Side-chain swaps in a minibinder against an AcrR-family regulator

The target was an AcrR-family DNA-binding transcriptional regulator from Micrococcales.

Target sequence: MVTTSSGPPAADGRRLRGERSRRTVLDEAVQVASVEGLDALSLGRLADAVGASKSGVAGLFASRESLQLATVARARDVFVVDVFQRGIDAPRGLPRLWSTYCAWVDHSRRRVFRGGCFFRTVASEYDARPGTLRDTIRDALDSWSEHIQTLTTDAVERGDLDAGADAELLAFQLSAAYAYANDTALLHDDDAAYDRALEAARATLRGAGADPAGLTTG

Starting binder sequence: KKKKDDEDDDEDIKKIIKKFSKKMNGKKISKELVEELLDDATKLGFTFRQVLKILRALQNMKEKKEDDDD

Structure prediction before any mutation:
């Protein structure tokens, strides 16, 4: 008398399918790209990192460019949940503008992405490279600047900032302080750069009429 | 190609705003609903600009209602 059964199939080499499998690959892709850029993404590297076959990962993306674009979209999703969501918890006006800026600085400080701010990394990589990736990255950065301008306009309308406050200039100044702090903190392994960004932002907002009492706690 | 995107995207944006405004049921949009919205945005190929436009519109609808109640 003989009974036979097959052992369970090995988990290695299984083909990845569906939204969950795509999400898993993209979560690793955003981390790699935050450090090394979008050009560093390869199907083989990502397959190794998530324990899947190269053919399985290749089945999820139509091209390397579609993988890169999907990686940018995944980074957007993480940013929205981490930064935008926390900003809208604050009341409209200067509290929301300030809370949003603090959340933005904190996003880089906490290394939500291993390389700091994902968008700073890929913008530096592609700013001189015309094409779909540069256009996509530029649109994301412009959209965030427009969001900061909207928050500034709301603060002016509520009387929290001077009626003459220049929303475009403020967004530029706040973005520049963030960008420099992100770069400096990474290059020097020195989180004090983020505190300097918050102080620079306070100075900028006070120059636009903000009450210092509303700019506490970074 | 991008000209067609504006008209089609506007219709899709209106549908997403209507869907999530209903799911919010007069409350602040939850983290779970934002995540669901982002999943829909990915399926529709929405840009970061379009995502922010949708989220701002949803927040404005709630805050306009609060202002009217005052």
């Amino acid at each position: 008398m003989v009974t036979t059964s097959s052992g369970p199939p090995a988990a290695d080499g299984r083909r990845l399918r569906g939204e969950r499998s795509r999400r898993t690959v993209l979560d690793e892709a955003v981390q790699v790209a935050s450090v090394e850029g979008l050009d560093a993404l390869s199907l083989g590297r990502l397959a190794d990192a998530v324990g899947a076959s190269k053919s399985g990962v290749a089945g999820l993306f139509a091209s390397r460019e579609s993988l890169q674009l999907a990686t940018v979209a995944r980074a957007r999703d993480v940013f929205v949940v981490d930064v935008f969501q926390r900003g809208i918890d604050a009341p409209r006006g200067l509290p929301r503008l300030w809370s949003t800026y603090c959340a933005w600085v904190d996003h880089s400080r906490r290394r939500v992405f291993r390389g700091g701010c994902f968008f700073r990394t890929v913008a530096s990589e592609y700013d001189a490279r015309p094409g779909t990736l540069r256009d996509t990255i530029r649109d994301a950065l412009d959209s965030w600047s427009e969001h900061i301008q909207t928050l500034t306009t709301d603060a002016v309308e509520r009387g929290d900032l001077d009626a003459g406050a220049d929303a475009e200039l403020l967004a530029f100044q706040l973005s520049a302080a963030y960008a420099y702090a992100n770069d400096t903190a990474l290059l020097h392994d020195d989180d004090a750069a983020y505190d300097r960004a918050l102080e620079a932002a306070r100075a900028t907002l006070r120059g636009a009429g903000a009450d210092p009492a509303g700019l506490t706690t970074g | 190609k991008k000209k067609k995107d504006d008209e089609d995207d506007d219709e899709d944006i209106k549908k997403i705003i209507k869907k999530f405004s209903k799911k919010m049921n007069g409350k602040k949009i939850s983290k779970e609903l934002v995540e669901e919205l982002l999943d829909d945005a990915t399926k529709l190929g929405f840009t970061f600009r379009q995502v922010l436009k949708i989220l701002r519109a949803l927040q404005n609808m709630k805050e306009k209602k609060e202002d009217d109640d005052d």

All structures and effects on binding were computed rather than measured, each effect reflecting a prediction model's assessment of the interface.

1. The first trial applied Asp5Thr + Leu52Lys + Asp67Ala + Asp70Gln to the starting binder, the initial parent sequence. Only Leu52, in helix 3, touched the target, at Phe84, Ser143 and Trp144. The variant was predicted to bind far worse and was dropped. Lys52 reached target Ser143, Glu146 and His147 but left both aromatic residues, suggesting that polar bonds were a poor substitute for hydrophobic packing.

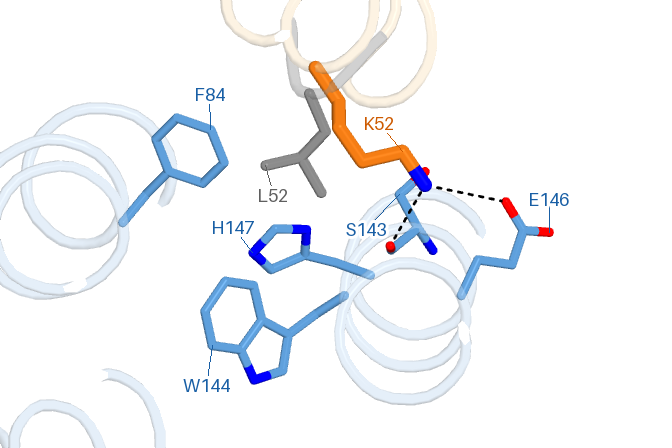
Leu52Lys with target Phe84, Ser143, Trp144, Glu146 and His147, showing the old side chain in gray, the new in orange and target residues in blue. In every panel, a dashed line is a polar contact in that particular model; the text goes by what most predictions agree on, which may be fewer bonds.

2. Lys28Arg changed a loop lysine that formed a salt bridge with target Asp89. Computed binding stayed about level, and the parent sequence stood. Arginine only grazed Asp89, so that bridge may have contributed little.

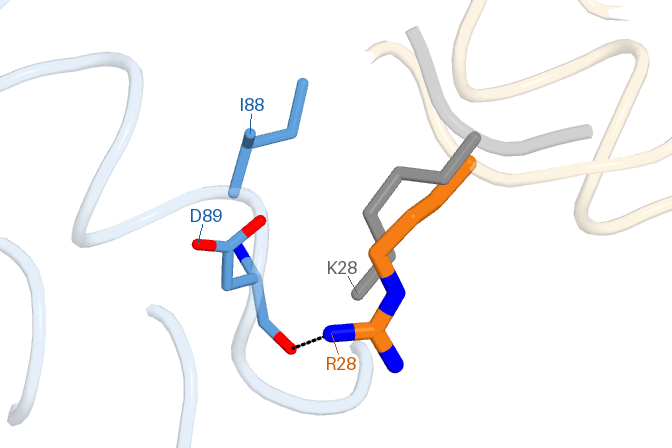
Lys28Arg beside target Ile88 and Asp89.

3. Glu35Ala trimmed a helix 2 residue that brushed target Val81. The predicted effect was neutral, and the swap was not kept. Alanine made no lasting contact, and the marginal one it gave up was apparently dispensable.

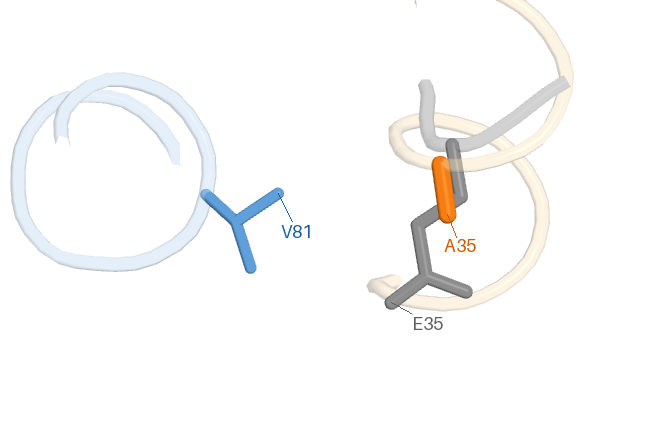
Glu35Ala with target Val81.

4. Ala41Tyr enlarged a helix 2 residue lying just within reach of target Arg76. The swap was expected to reduce affinity and was discarded. Tyrosine hydrogen-bonded to Arg76, while binder Thr42 lost its own bond to that arginine. The bulky ring probably disturbed an arrangement that alanine had left room for.

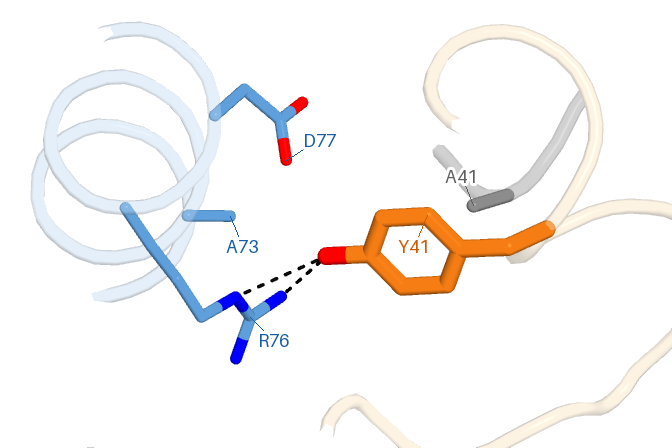
Ala41Tyr near target Ala73, Arg76 and Asp77.

5. Next came Lys28Asn + Arg49Tyr + Leu52Thr + Glu63Tyr. Salt bridges had linked Lys28 to target Asp89, Arg49 to target Asp139 and Glu146, and Glu63 to target Arg96, while Leu52 met the aromatic patch. Computed binding went down sharply, leaving the parent sequence in place. Asn28 hydrogen-bonded to Asp89, and the tyrosines leaned on target Glu146 and Pro91, but those bridges were gone. Thr52 fell short of target Phe84 and Trp144. Both lost charge pairing and lost packing could have contributed.

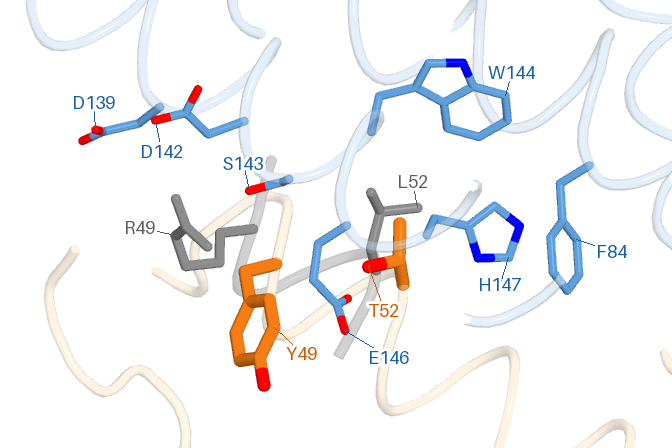
Arg49Tyr + Leu52Thr with target Phe84, Asp139, Ser143, Trp144 and Glu146.

6. Phe48Met replaced a helix 3 ring lodged among target Arg76, Phe79, Val80 and Ala140. This design was predicted to bind better and became the parent sequence. Methionine gave up Val80, kept the others and reached target Trp144. Elsewhere, binder Ile29 gained contact with target Ile88, and binder Arg49 lost a backbone hydrogen bond to target Ser143. A flexible nonpolar chain probably followed the pocket's shape more closely than a rigid ring.

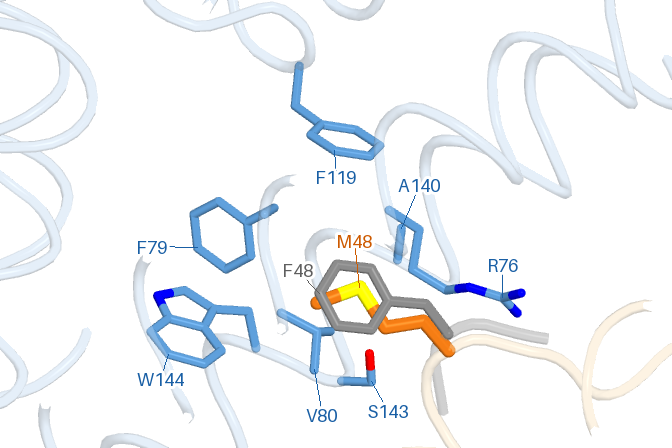
Phe48Met among target Arg76, Phe79, Val80, Ala140 and Trp144.

7. Glu35Leu + Met48Ile + Arg56Asp + Glu63Asp altered that methionine along with residues touching target Val81, His147 and Arg96, respectively. The combination was computed to be strongly unfavorable and was rejected. Leu35 still skimmed Val81, Asp56 hydrogen-bonded to His147 and Asp63 retained the Arg96 bridge, but Ile48 lost target Phe79 and Trp144. The shorter, branched chain may have underfilled the pocket, though the charge reversal at position 56 could also have mattered.

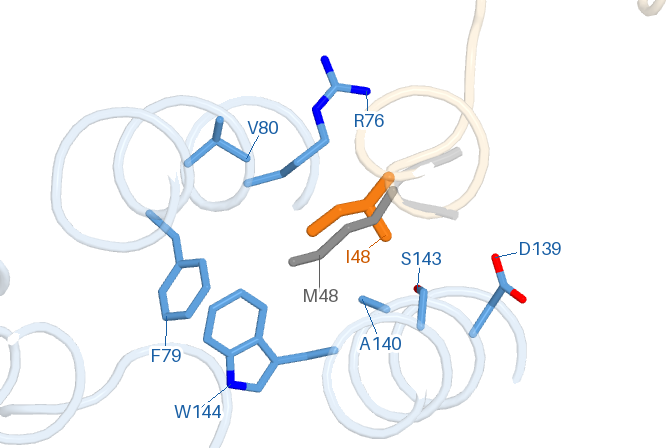
Met48Ile with target Arg76, Phe79, Ala140 and Trp144.

8. Lys31Gln removed the charge from a helix 2 residue resting against target Val81 and Gln85. Expected affinity hardly moved, so lysine stayed. Glutamine still lay against Val81, a contact that presumably needed no charge.

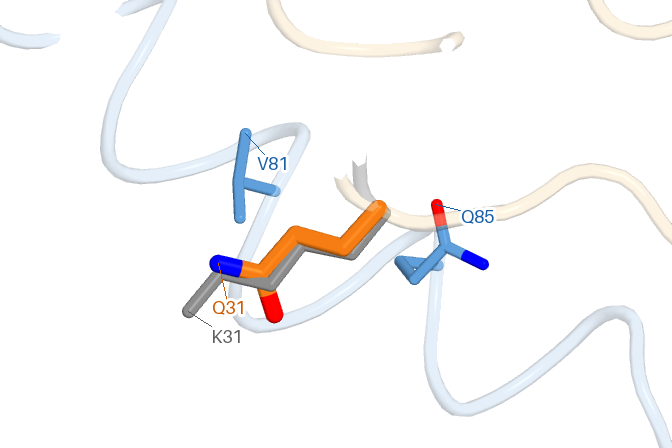
Lys31Gln beside target Val81 and Gln85.

9. Lys31Arg put a larger cation in place of the same lysine, beside target Val81 and Gln85. It was predicted to bind about as well and was not adopted. Arginine retained only Val81, suggesting that various long polar side chains could serve here.

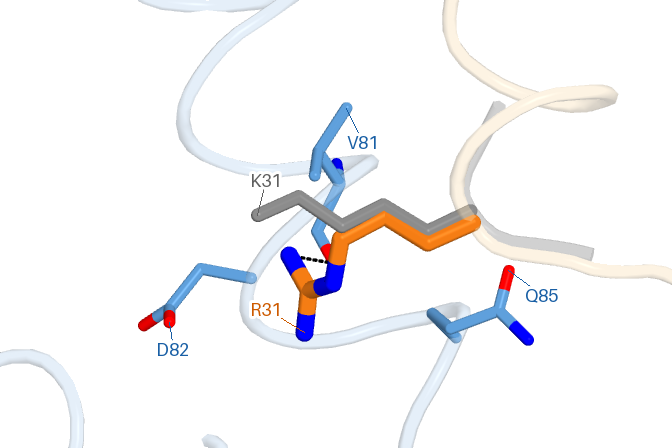
Lys31Arg with target Val81, Asp82 and Gln85.

10. Val34Thr + Leu38His + Met48His + Gln59Tyr spanned helices 2 and 3. Leu38 had covered target Asp77 and Val80, Met48 filled its pocket, and the other two made glancing contacts. The predicted effect was strongly negative, and nothing was kept. Thr34 and both histidines found hydrogen bonds, and Tyr59 met target Ile88. However, His38 lost Val80, His48 lost target Phe79 and Trp144, and binder Thr42 lost its hydrogen bonds to the target. Burying polar groups on a greasy surface likely cost more than the new bonds repaid.

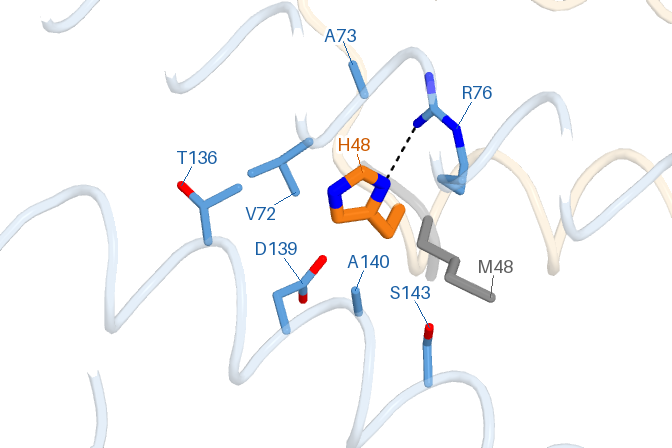
Met48His among target Ala73, Arg76, Asp139 and Ala140.

11. In Ile29Val + Lys31Glu + Leu55Glu + Arg56Lys, the first two sites had contacted the target's Val81, Gln85 and Ile88 ridge, while Leu55 touched target Phe84 and Arg56 target His147. Computed binding went down, and the parent sequence was retained. Val29 and Glu31 disengaged, Glu55 sat against Phe84 while bonding to Gln85, and Lys56 met Phe84 and His147. Lost ridge contacts and a carboxylate beside an aromatic ring were both plausible causes.

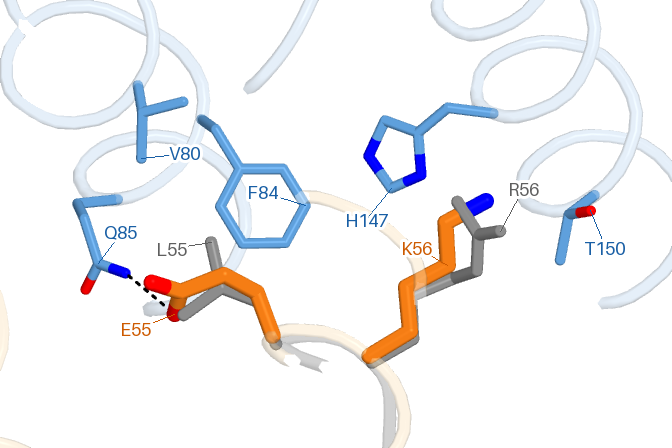
Leu55Glu + Arg56Lys with target Phe84, Gln85 and His147.

12. Asp8Glu + Val51Ile + Leu52Ile + Asn60Glu combined two sites away from the target with Val51, which grazed target Arg76, and Leu52, on target Phe84, Ser143 and Trp144. The set was expected to enhance affinity, and all four swaps entered the parent sequence. Ile51 settled against Arg76, Ile52 exchanged Trp144 for target His147, and binder Val34 and Met48 gained contact with target Val81 and Ser143, respectively. Snugger nonpolar packing seemed the likely reason, although no swap was tested alone.

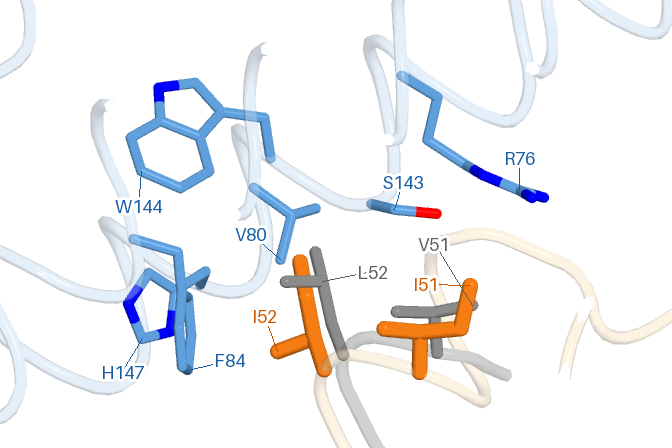
Val51Ile + Leu52Ile with target Arg76, Phe84, Ser143, Trp144 and His147.

13. Ser30Lys + Phe46Tyr + Arg49Asn + Leu55Met followed. Ser30 had brushed target Gln85, the Phe46 backbone bonded to target Arg76, Arg49 paired with target Glu146, and Leu55 touched target Phe84. Predicted to bind worse, the variant was set aside. Lys30 made no stable contact, Tyr46 kept the backbone bond, and Met55 added target Val80. Asn49 reduced the salt bridge to a hydrogen bond, one possible source of the decline.

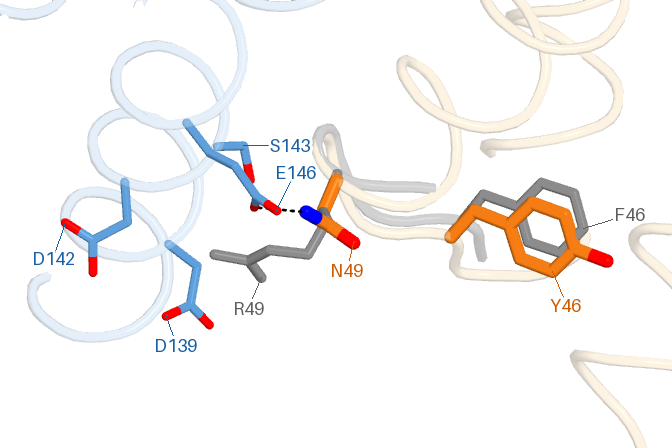
Phe46Tyr + Arg49Asn with target Asp139, Asp142, Ser143 and Glu146.

14. Ser30Leu + Glu35Gln + Leu38Asn + Glu63Trp changed two peripheral residues, plus Leu38 on target Asp77 and Val80 and Glu63 opposite target Arg96. Computed binding fell steeply, and the swaps were dropped. Leu30 found target Ile88 and Trp63 lay along the target's Asp89 to Pro91 loop, but the Arg96 bridge vanished, Asn38 lost Val80, and binder Ile29 lost its backbone bond to target Gln85. Extra contact at the rim apparently could not offset these losses.

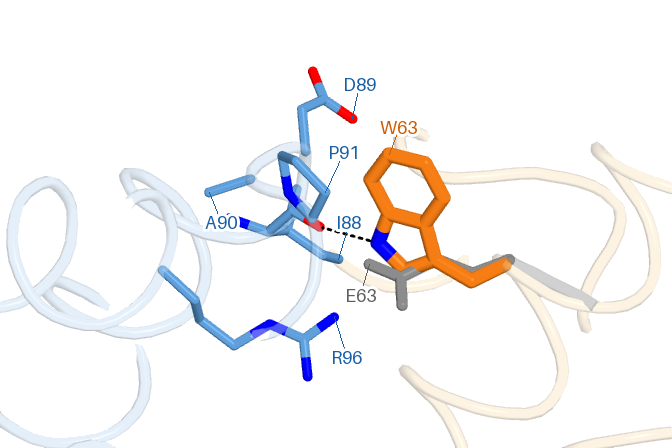
Glu63Trp near target Asp89, Ala90, Pro91 and Arg96, with the old binder superimposed on the new pose.

15. Lys4Tyr changed a helix 1 residue that had no partner on the target. The swap was computed to be neutral and was not retained. Tyrosine found no partner either, consistent with a site outside the interface.

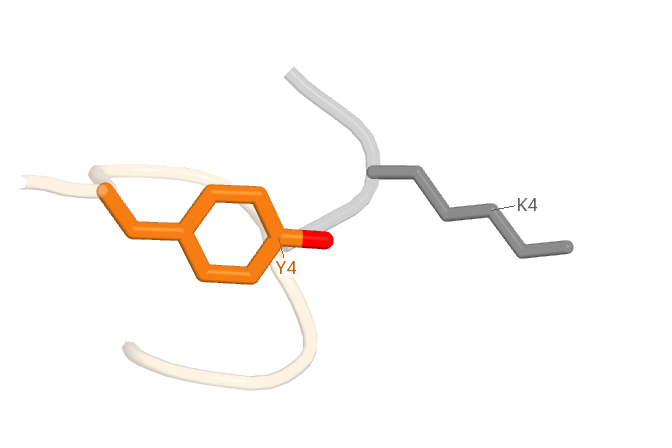
Lys4Tyr, with the old binder overlaid on the new pose and no target residue near enough to show.

16. Phe46Asp altered the loop before helix 3, where the binder backbone hydrogen-bonded to target Arg76. The predicted effect was large and negative, so phenylalanine stayed. Aspartate kept that bond, and binder Gln59 gained one to the backbone of target Ile88, so the contacts did not explain the result. The ring may have supported the binder's own fold.

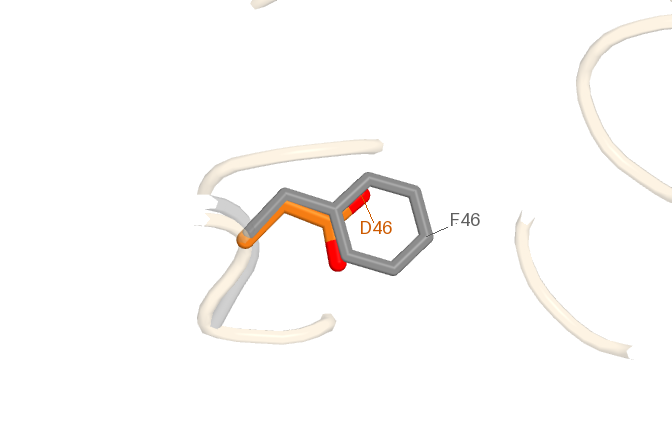
Phe46Asp, with no target residue close enough to draw.

17. Lys14Gln neutralized a helix 1 lysine that lay clear of the target. Computed binding was essentially unchanged, and the parent sequence stood. Glutamine also stayed clear, so this charge probably mattered little.

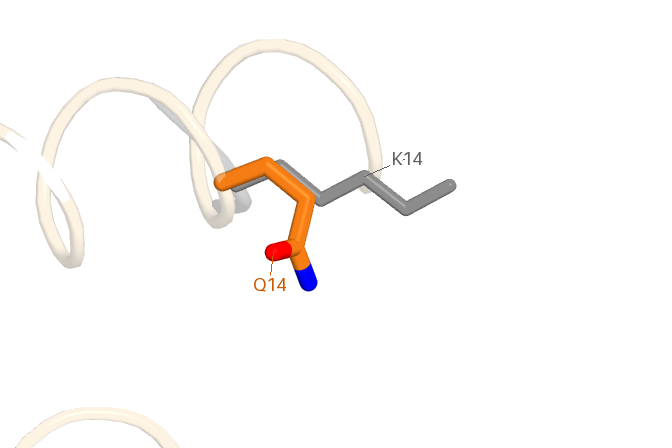
Lys14Gln, with no target residue in range.

18. Lys22Arg exchanged cations at another helix 1 site lacking target contact. No real change in affinity was expected, and lysine was kept. Arginine likewise did not engage the target, presumably leaving the interface undisturbed.

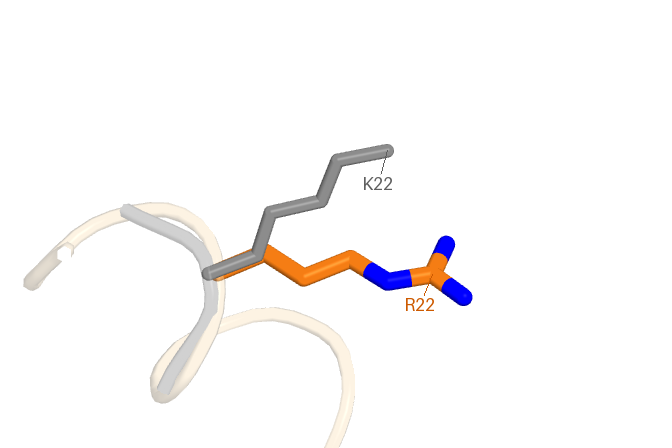
Lys22Arg, with no target residue nearby.

The best design came from trial 12 and carried Asp8Glu + Phe48Met + Val51Ile + Leu52Ile + Asn60Glu. It was predicted to bind far better than the starting binder, with a confidently modelled interface.

Final binder sequence: KKKKDDEEDDEDIKKIIKKFSKKMNGKKISKELVEELLDDATKLGFTMRQIIKILRALQEMKEKKEDDDD

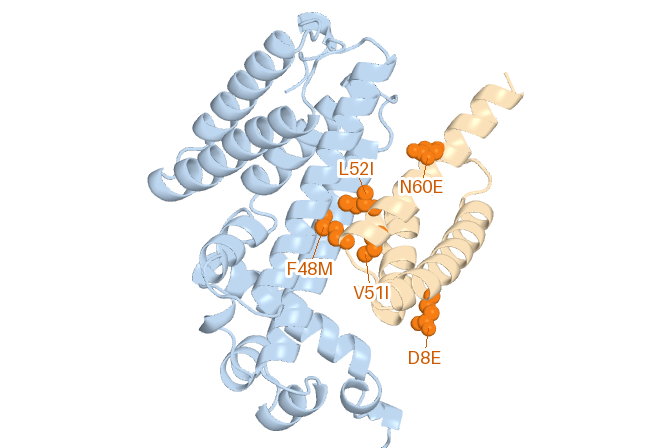
The final complex, with the target pale blue, the binder pale orange and side chains that differ from the start as orange spheres.

The predictions favored a nonpolar core on binder helix 3. Methionine suited position 48, reaching target Phe79, Ala140 and Trp144, and was the only gain traced to a single swap. Isoleucines at 51 and 52, introduced together, covered target Arg76, Phe84 and His147, flanked by binder Leu55 on Phe84 and, from helix 2, Leu38 on target Val80. Around this core, the favored designs kept a cation at 49 for target Glu146, an anion at 63 for target Arg96, and backbone bonds from binder Ile29 and Phe46 to target Gln85 and Arg76.

The predictions disfavored tyrosine at binder position 41 and aspartate at 46. Polar or charged residues at 38, 48, 52 and 55 also looked worth avoiding, even when they made new hydrogen bonds, although that evidence came from combined swaps. The single swaps at 28, 31, 35 and along helix 1 made little difference to computed binding.